Interviewer: The site on this cytochrome b5 heme-binding domain-containing protein mixes aromatic rings with lysines and aspartates. How does an antibody cover the greasy parts without leaving charges stranded? These are the sequences, each numbered sequentially along its own chain.

Target: MEFTPAQLIQYNGTDPSKPIYVAIKGRVFDVTTGKSFYGPGGAYAMFAGKDASRALAKMSKNDDDVTPSLDGLTEKEMGVLSDWEKKFEAKYPVVGRVV

Starting Fv: VH: EVQLVESGGGLVQPGGSLRLSCVASGFDFRYSIMNWVRQAPGKGLEWLSYIHHNSDYTYYADSVKGRFTISRDNAKNSMYLQMNSLRAEDTAVYYCVRNILVEILGVPDFVLGSWGQGTLVTVSS VL: DIVMTQSPLSLPVTPGEPASISCRSSQSLYLLRLNELDWYLQKPGQSPQLLIYLASNRASGVPDRFSGSGSGTDFTLKISRVEAEDVGVYYCMQNYKTPTFGQGTRLEIK

The two are predicted to dock like this:
């Protein structure tokens, strides 16, 4: 399934009838089983309904880093992002792509 | 208090079928990943299957793929294991297991943290 | 699939003495500075219970005489002073992919 950024934000956990989604490198993961982390009030709620690639690469919770941009990331940061992808792939279903 | 109560075990002939149930309480079952794990008599543990909050996301060990089906009914706080084409090597205690969420060094993760008492399935002529 | 190998398979211990159980995986379990390796204890007649998660973190209620260490492919569970209540079978499990368990180590009082 394909999601625009405007569609993706609808899955940020604020509507309890909808699943919670996080995108990484354009892949959309269903993180609803991780609701205590990504849902409202969770430590990583800022990632819900958004592409969190840059923030994950930098191990950042800064709202300005919650963006798909990989510009200027170091090799170490790209490696961290790759590890987050493996983690999410192992734990969460992929439900689509951001377009 | 978290409780997981398995039922439906018993004696069945090879080639037969059996349906196991697990009734959950003490946590929000709707958002939990649930698992089946078995242990043959005198043997070690074997993970069999898990199911996400959405019944469309299921995974199986190769040993049972195509013969066993995991399902859930969130309204009844229940998980099931439909076992078909049973073989003698399927004789085991079957455990219902809940994933719990942990976080270490800013990294969230899941762990097989809550286990039921198990229900015995014996496949014998 | 990731193969988990435990040694020893049988571990007789005198009460009050230390015990050590080894677990080796067929590939690295290291990811994001953590190791996807958990330990379980199954006491006689009971279901398994979580003992250690992510290689070195004690589960709630687990005494501090239990400790886990290791990284990558080689992991160790240690009991600093074995007590009679520690009898049972210890399993390591990887959660890097679909879970797989080691064969188990039976700890007995000699």
């Amino acid at each position: 399934m394909e999601f625009t950024p405007a569609q993706l934000i609808q899955y940020n956990g604020t509507d309890p009838s909808k699943p919670i989604y996080v995108a990484i490198k354009g892949r959309v993961f269903d993180v609803t089983t991780g609701k205590s982390f990504y849902g409202p009030g969770g430590a990583y709620a800022m990632f819900a309904g958004k592409d969190a690639s840059r923030a994950l690469a930098k191990m950042s919770k800064n709202d300005d880093d919650v963006t798909p941009s990989l510009d200027g990331l170091t090799e170490k940061e790209m490696g961290v992002l790759s590890d987050w992808e493996k983690k999410f792939e192992a734990k969460y279903p992929v439900v689509g792509r951001v377009v | 208090e978290v409780q997981l109560v398995e039922s439906g075990g018993g004696l069945v002939q090879p080639g037969g079928s059996l349906r196991l149930s697990c009734v959950a309480s003490g946590f929000d079952f709707r958002y939990s990943i649930m698992n089946w794990v078995r242990q043959a008599p005198g043997k070690g543990l074997e993970w069999l299957s898990y199911i996400h909050h959405n019944s469309d996301y299921t995974y199986y060990a190769d040993s049972v793929k195509g013969r066993f089906t995991i399902s859930r009914d969130n309204a009844k706080n229940s998980m099931y294991l439909q076992m078909n084409s049973l073989r003698a090597e399927d004789t085991a205690v079957y455990y219902c297991v809940r994933n719990i969420l942990v976080e270490i060094l800013g990294v969230p993760d899941f762990v097989l943290g809550s286990w039921g008492q198990g229900t015995l399935v014996t496949v014998s002529s | 699939d990731i193969v988990m190998t435990q040694s020893p398979l049988s571990l007789p211990v005198t009460p009050g003495e230390p015990a050590s159980i080894s677990c080796r995986s067929s590939q690295s379990l290291y990811l994001l500075r953590l190791n996807e390796l958990d330990w379980y204890l199954q006491k006689p007649g009971q279901s398994p219970q979580l003992l250690i998660y992510l290689a070195s973190n004690r589960a709630s209620g687990v005494p501090d005489r239990f400790s886990g260490s290791g990284s990558g492919t080689d992991f160790t569970l240690k009991i600093s002073r074995v007590e009679a209540e520690d009898v049972g079978v210890y399993y390591c499990m990887q959660n890097y992919k679909t879970p797989t368990f080691g064969q188990g180590t039976r700890l007995e009082i000699k």

Designer: The structures and outcomes we have to go on are all computed, with none measured at the bench.

Interviewer: Round one is heavy-chain E103K+G106Y+D109E with light-chain L32E. What happens?

Designer: Heavy-chain Glu103 touches target Phe37 and, like the Gly106 backbone, hydrogen-bonds to target Tyr44. Heavy-chain Asp109 pairs with target Lys87 and Lys91, while light-chain Leu32 lies against target Asp83, Trp84 and Lys87. Computed binding goes down sharply, so the starting design stays. No reliable pose emerges, though a crowded glycine site or an acid beside target Asp83 could be responsible.

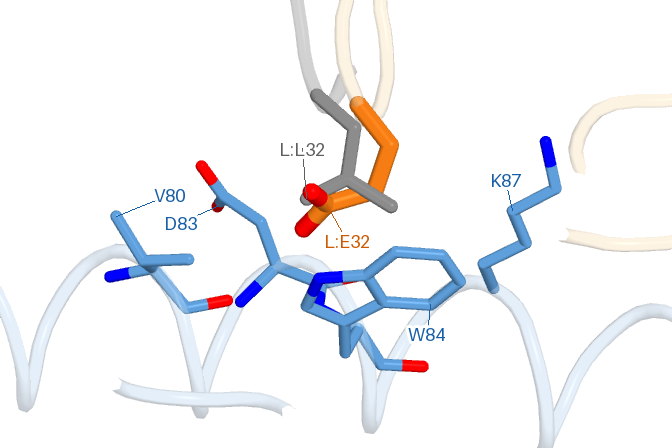
Light-chain L32E is shown near target Asp83, Trp84 and Lys87, with the old side chain gray, the new orange and target residues blue. Throughout, dashed lines are the polar contacts of just the one model drawn; some don't hold up in repeat predictions, and the text doesn't count them.

Interviewer: What about heavy-chain D28E+I33V?

Designer: Asp28 has no stable partner, and Ile33 rests on target Thr33. Computed binding goes up, making this the current lead. Glu28 forms a salt bridge with target Lys35, Val33 keeps the threonine contact, and heavy-chain His53 gains a hydrogen bond to target Asp30. Glutamate's extra reach plausibly helps, but the edits come together.

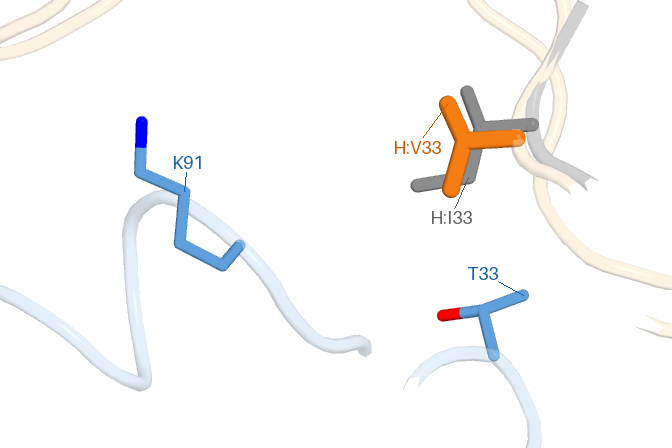
Heavy-chain I33V is shown with target Thr33 and Lys91.

Interviewer: And heavy-chain L101E, in CDR-H3?

Designer: Leu101 leans on target Phe37. With this edit computed binding goes up, and it is carried forward. Glu101 still touches the ring and adds a hydrogen bond to target Ser36, while heavy-chain Phe110 also reaches that ring. Glutamate probably suits this border by offering a nonpolar stem and a polar tip.

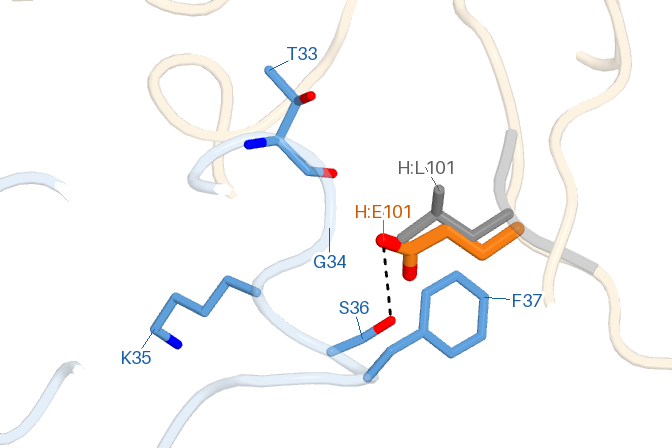
Heavy-chain L101E appears beside target Ser36 and Phe37.

Interviewer: Round four brings heavy-chain H53F+V102T+E103D+F110M.

Designer: His53 contacts target Asp30, Thr32 and Thr33, Val102 grazes target Phe37, and Glu103 bonds to target Tyr44. Phe110 nestles among target Thr33, Phe37, Lys91 and Tyr92. Computed binding goes down, and the set is dropped. Thr102 and Asp103 behave like their predecessors, but Phe53 loses the hydrogen bond and Met110 retains only target Tyr92. Either loss could matter.

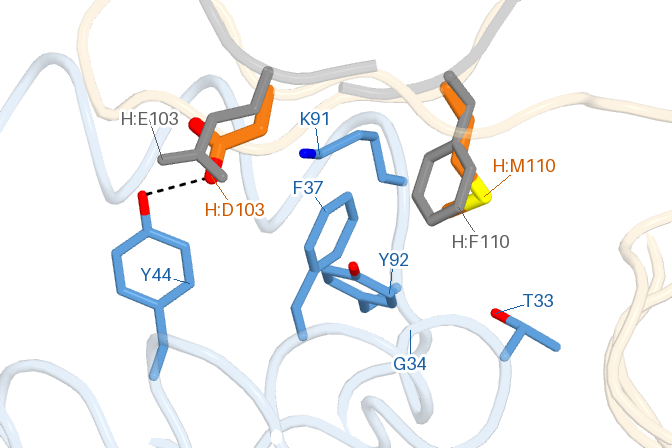
Heavy-chain F110M+E103D is drawn with target Phe37, Tyr44, Lys91 and Tyr92.

Interviewer: How does heavy-chain L112M fare?

Designer: Leu112 makes no lasting target contact. Computed binding holds about level, so the current lead stays. Met112 also finds no partner, which may explain the indifference, although light-chain Asn95 loses a hydrogen bond to target Lys91.

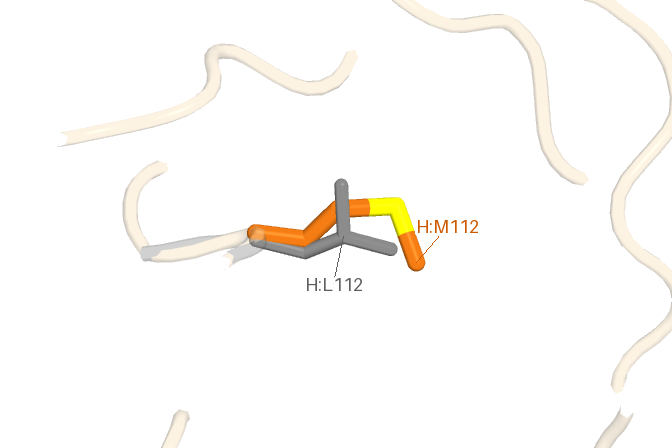
Heavy-chain L112M is shown with no target residue near enough to draw.

Interviewer: Next comes heavy-chain S32Y+Y50R+E103L with light-chain N95S.

Designer: Heavy-chain Ser32 brushes target Thr33, Tyr50 hydrogen-bonds to the backbone of target Ala90, and Glu103 to target Tyr44. Light-chain Asn95 bonds to target Lys91. Computed binding goes down a long way, and nothing is kept. Leu103 only skims the target's aromatics, Ser95 keeps just the backbone bond, and heavy-chain Glu28 loses its salt bridge. These losses may add up.

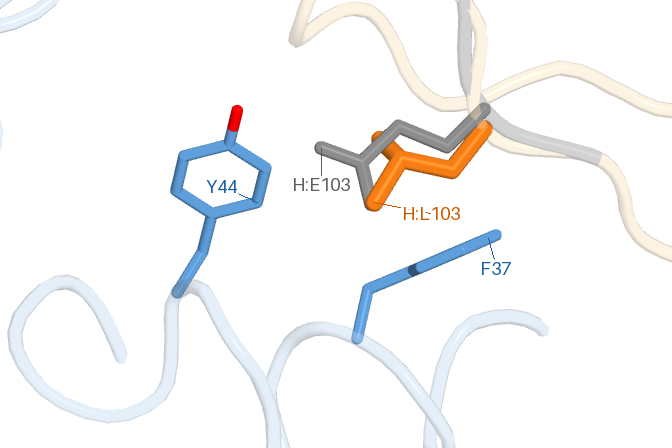
Heavy-chain E103L appears with target Phe37 and Tyr44.

Interviewer: What of heavy-chain E28D+V33I+E101L with light-chain T98L?

Designer: Glu28 pairs with target Lys35, Val33 touches target Thr33, and Glu101 meets target Ser36 and Phe37. Light-chain Thr98 has no steady partner. Here computed binding goes down, leaving the current lead in place. Restoring the starting heavy chain removes the salt bridge and the serine hydrogen bond, a likelier cause than Leu98, which stays unengaged.

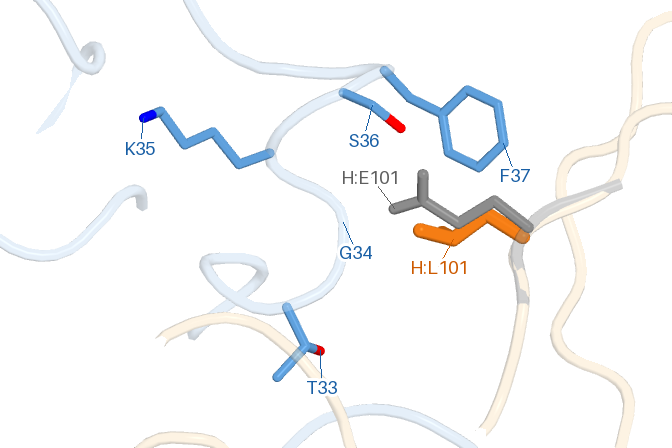
Heavy-chain E101L is shown beside target Ser36 and Phe37.

Interviewer: Round eight is heavy-chain Y31K, in CDR-H1.

Designer: Tyr31 lies against target Thr32 and Lys35. Computed binding goes down steeply, so tyrosine stays. Lys31 touches the same residues, but presumably a flexible cation beside another lysine is a poor substitute for a broad ring. Farther off, heavy-chain Phe110 loses target Phe37, and light-chain Asn95 loses a bond to target Lys91.

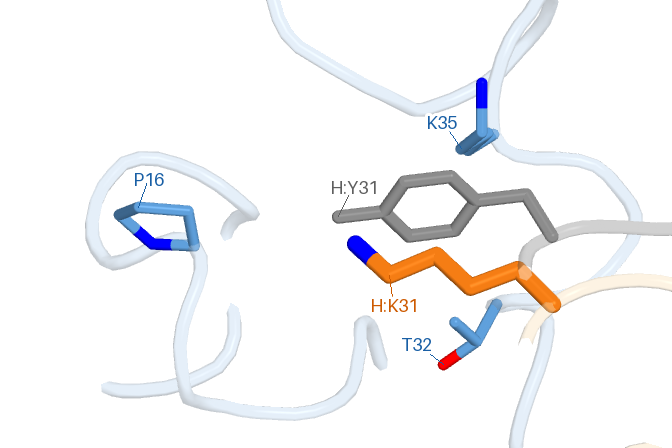
Heavy-chain Y31K is drawn with target Pro16, Thr32 and Lys35.

Interviewer: And heavy-chain F110W with light-chain Y96R?

Designer: Phe110 spans target Thr33, Phe37, Lys91 and Tyr92, while Tyr96 just reaches target Lys86 and Ala90. Computed binding is essentially unchanged, and neither edit is adopted. Trp110 keeps only target Lys91 and Tyr92, and Arg96 puts positive charge near target Lys86. Gains elsewhere may compensate: heavy-chain His52 bonds to the backbone of target Lys91, and heavy-chain Glu103 meets target Phe37.

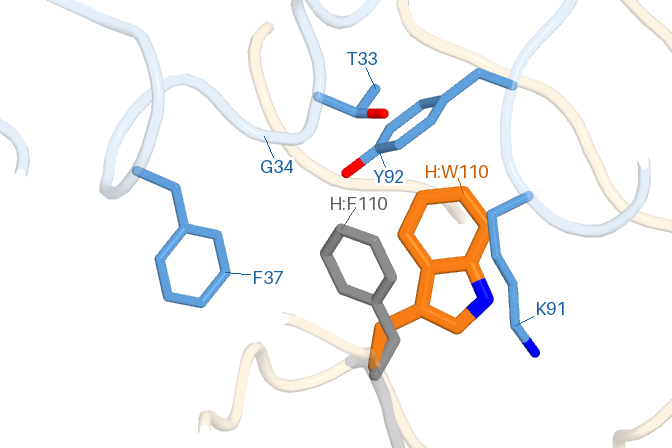
Heavy-chain F110W appears among target Thr33, Phe37, Lys91 and Tyr92.

Interviewer: What does light-chain Y96L do?

Designer: That CDR-L3 tyrosine only grazes target Lys86 and Ala90. Computed binding hardly moves, and the current lead remains. Leu96 still brushes the alanine, suggesting that the ring contributes little.

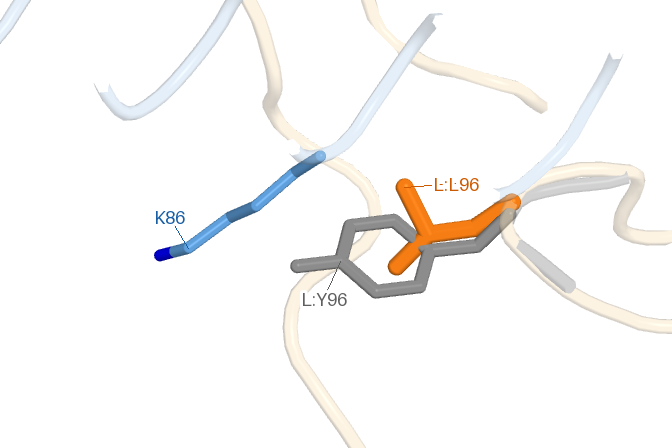
Light-chain Y96L is shown near target Lys86.

Interviewer: Round eleven is heavy-chain E28D+H52Y.

Designer: Glu28 holds target Lys35, and His52 sits against target Pro93. Computed binding goes down, so both are retained. Tyr52 adds packing against target Lys91 and Tyr92 and a bond to that lysine's backbone, but Asp28 loses the salt bridge. Heavy-chain Tyr50 and Phe110 also let go of target Ala90 and Phe37, respectively. The losses apparently outweigh the gains.

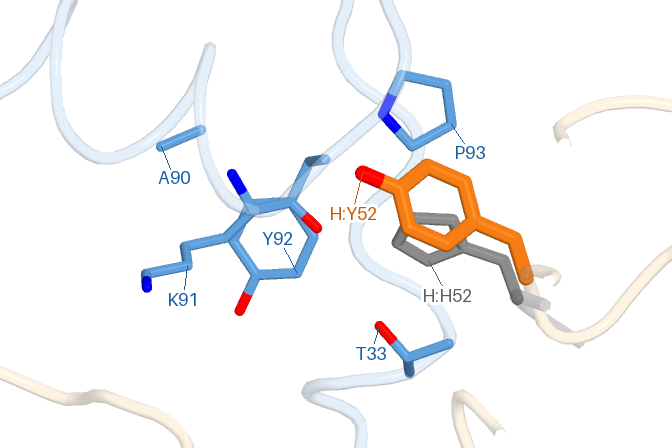
Heavy-chain H52Y is drawn with target Lys91, Tyr92 and Pro93.

Interviewer: How about light-chain L31H+N95V?

Designer: Leu31 covers target Asp83, Lys86 and Lys87 along a helix, and Asn95 hydrogen-bonds to target Lys91. Computed binding goes down heavily, and the pair is discarded. His31 merely skims the aspartate, and Val95 has no stable contact. Leucine probably suits the lysines' hydrocarbon stems, though the lost hydrogen bonds could matter as much.

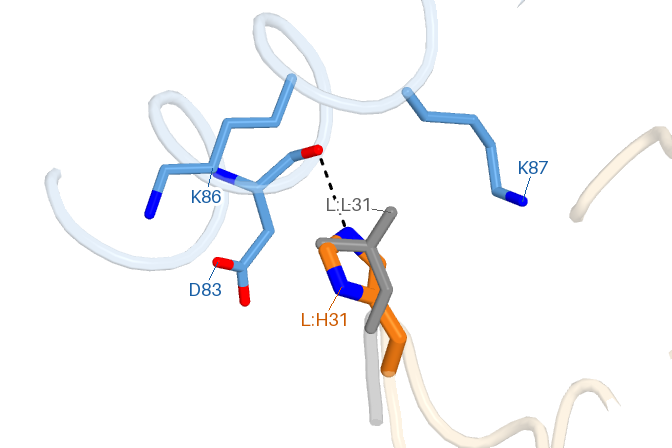
Light-chain L31H appears beside target Asp83, Lys86 and Lys87.

Interviewer: Then heavy-chain S55D+E103I+L112M with light-chain T98L?

Designer: Of those residues, only Glu103 steadily engages the target, through packing and a hydrogen bond at Tyr44. Computed binding goes up, and the whole set enters the current lead. Ile103 settles against target Phe37, while the other new residues remain unengaged. Hydrophobic packing may outweigh the hydrogen bonds lost here and at heavy-chain Tyr50 and light-chain Asn95. Yet leucine scarcely reaches that ring in round six, so shape or accompanying edits probably matter too.

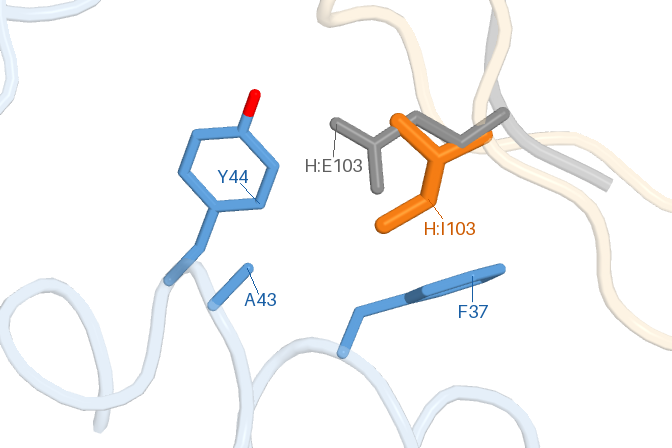
Heavy-chain E103I is shown with target Phe37, Ala43 and Tyr44.

Interviewer: Round fourteen combines heavy-chain E28A+Y31H+H52D with light-chain L31V.

Designer: Heavy-chain Glu28 pairs with target Lys35, Tyr31 covers target Thr32 and Lys35, and His52 now touches target Thr33 and Pro93. Light-chain Leu31 lies along the helix. Computed binding goes down by a wide margin, so the current lead stands. Ala28 and His31 disengage, Asp52 loses target Pro93, and Val31 loses target Lys86. Neighbouring contacts also disappear, suggesting that the smaller side chains loosen a broad area.

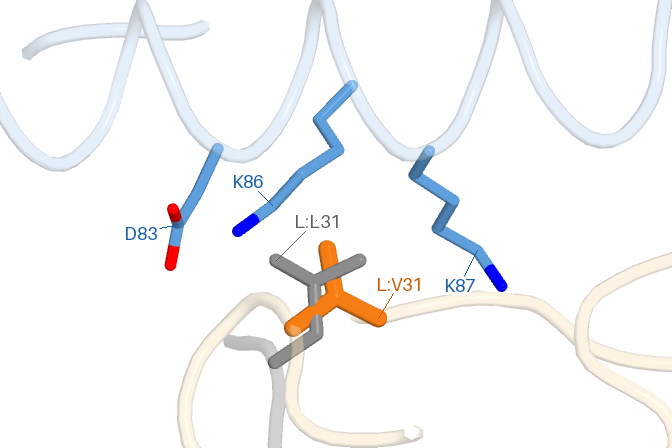
Light-chain L31V is drawn with target Asp83, Lys86 and Lys87.

Interviewer: And light-chain Y96N?

Designer: Tyr96 still has only glancing contact with target Lys86 and Ala90. Computed binding stays about the same, and the edit is left out. Asn96 brushes the alanine as leucine does, which fits a tolerant rim position.

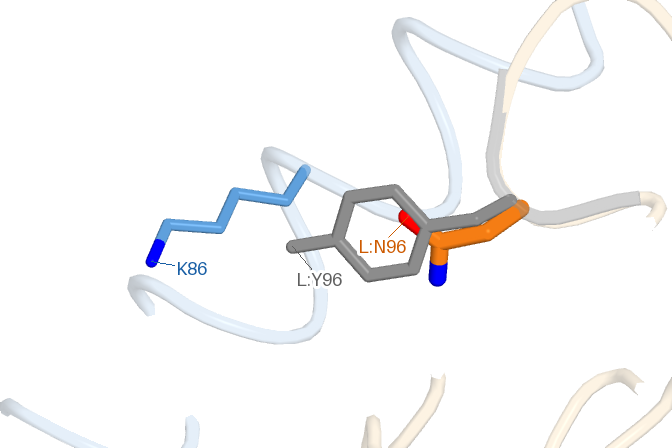
Light-chain Y96N appears near target Lys86.

Interviewer: Which design comes out best overall?

Designer: The one carrying heavy-chain D28E+I33V+S55D+L101E+E103I+L112M and light-chain T98L. Its computed binding is far above the start's, and its interface is confidently predicted.

Its sequence is: VH: EVQLVESGGGLVQPGGSLRLSCVASGFEFRYSVMNWVRQAPGKGLEWLSYIHHNDDYTYYADSVKGRFTISRDNAKNSMYLQMNSLRAEDTAVYYCVRNIEVIILGVPDFVMGSWGQGTLVTVSS VL: DIVMTQSPLSLPVTPGEPASISCRSSQSLYLLRLNELDWYLQKPGQSPQLLIYLASNRASGVPDRFSGSGSGTDFTLKISRVEAEDVGVYYCMQNYKLPTFGQGTRLEIK

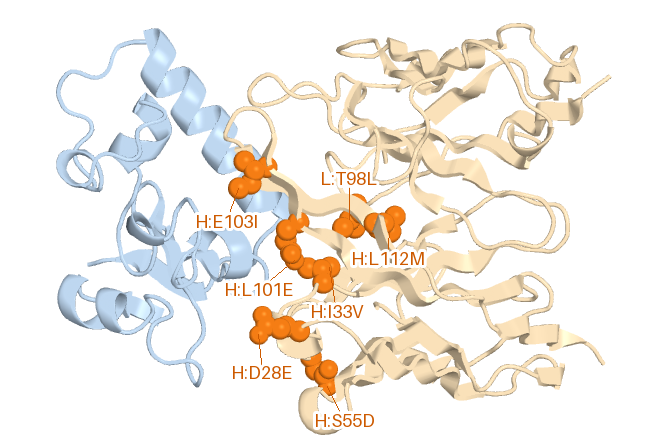
The whole final complex shows the target in pale blue, the binder in pale orange and side chains that differ from the start as orange spheres.

Interviewer: So what does this target want from a binder?

Designer: The predictions favor nonpolar cover for its rings and acids that reach its lysines. Heavy-chain Ile103, Val107, Pro108 and Phe110 cover target Phe37, Tyr44, Trp84 and Tyr92. Heavy-chain Glu28 reaches target Lys35 where aspartate does not, and heavy-chain Asp109 and light-chain Glu36 pair with target Lys87 and Lys91. Light-chain Leu31 and Leu32 pack along the helix, while heavy-chain His53 and Gly106 and light-chain Asn95 supply hydrogen bonds.

Single edits give the clearest preferences: tyrosine over lysine at heavy-chain 31, and glutamate over leucine at heavy-chain 101, although its serine hydrogen bond gives way to packing in the final model. Heavy-chain 112 and light-chain 96 look tolerant. With less certainty about cause, the predictions favor keeping like charges apart and avoiding sets of edits that shorten well-placed side chains.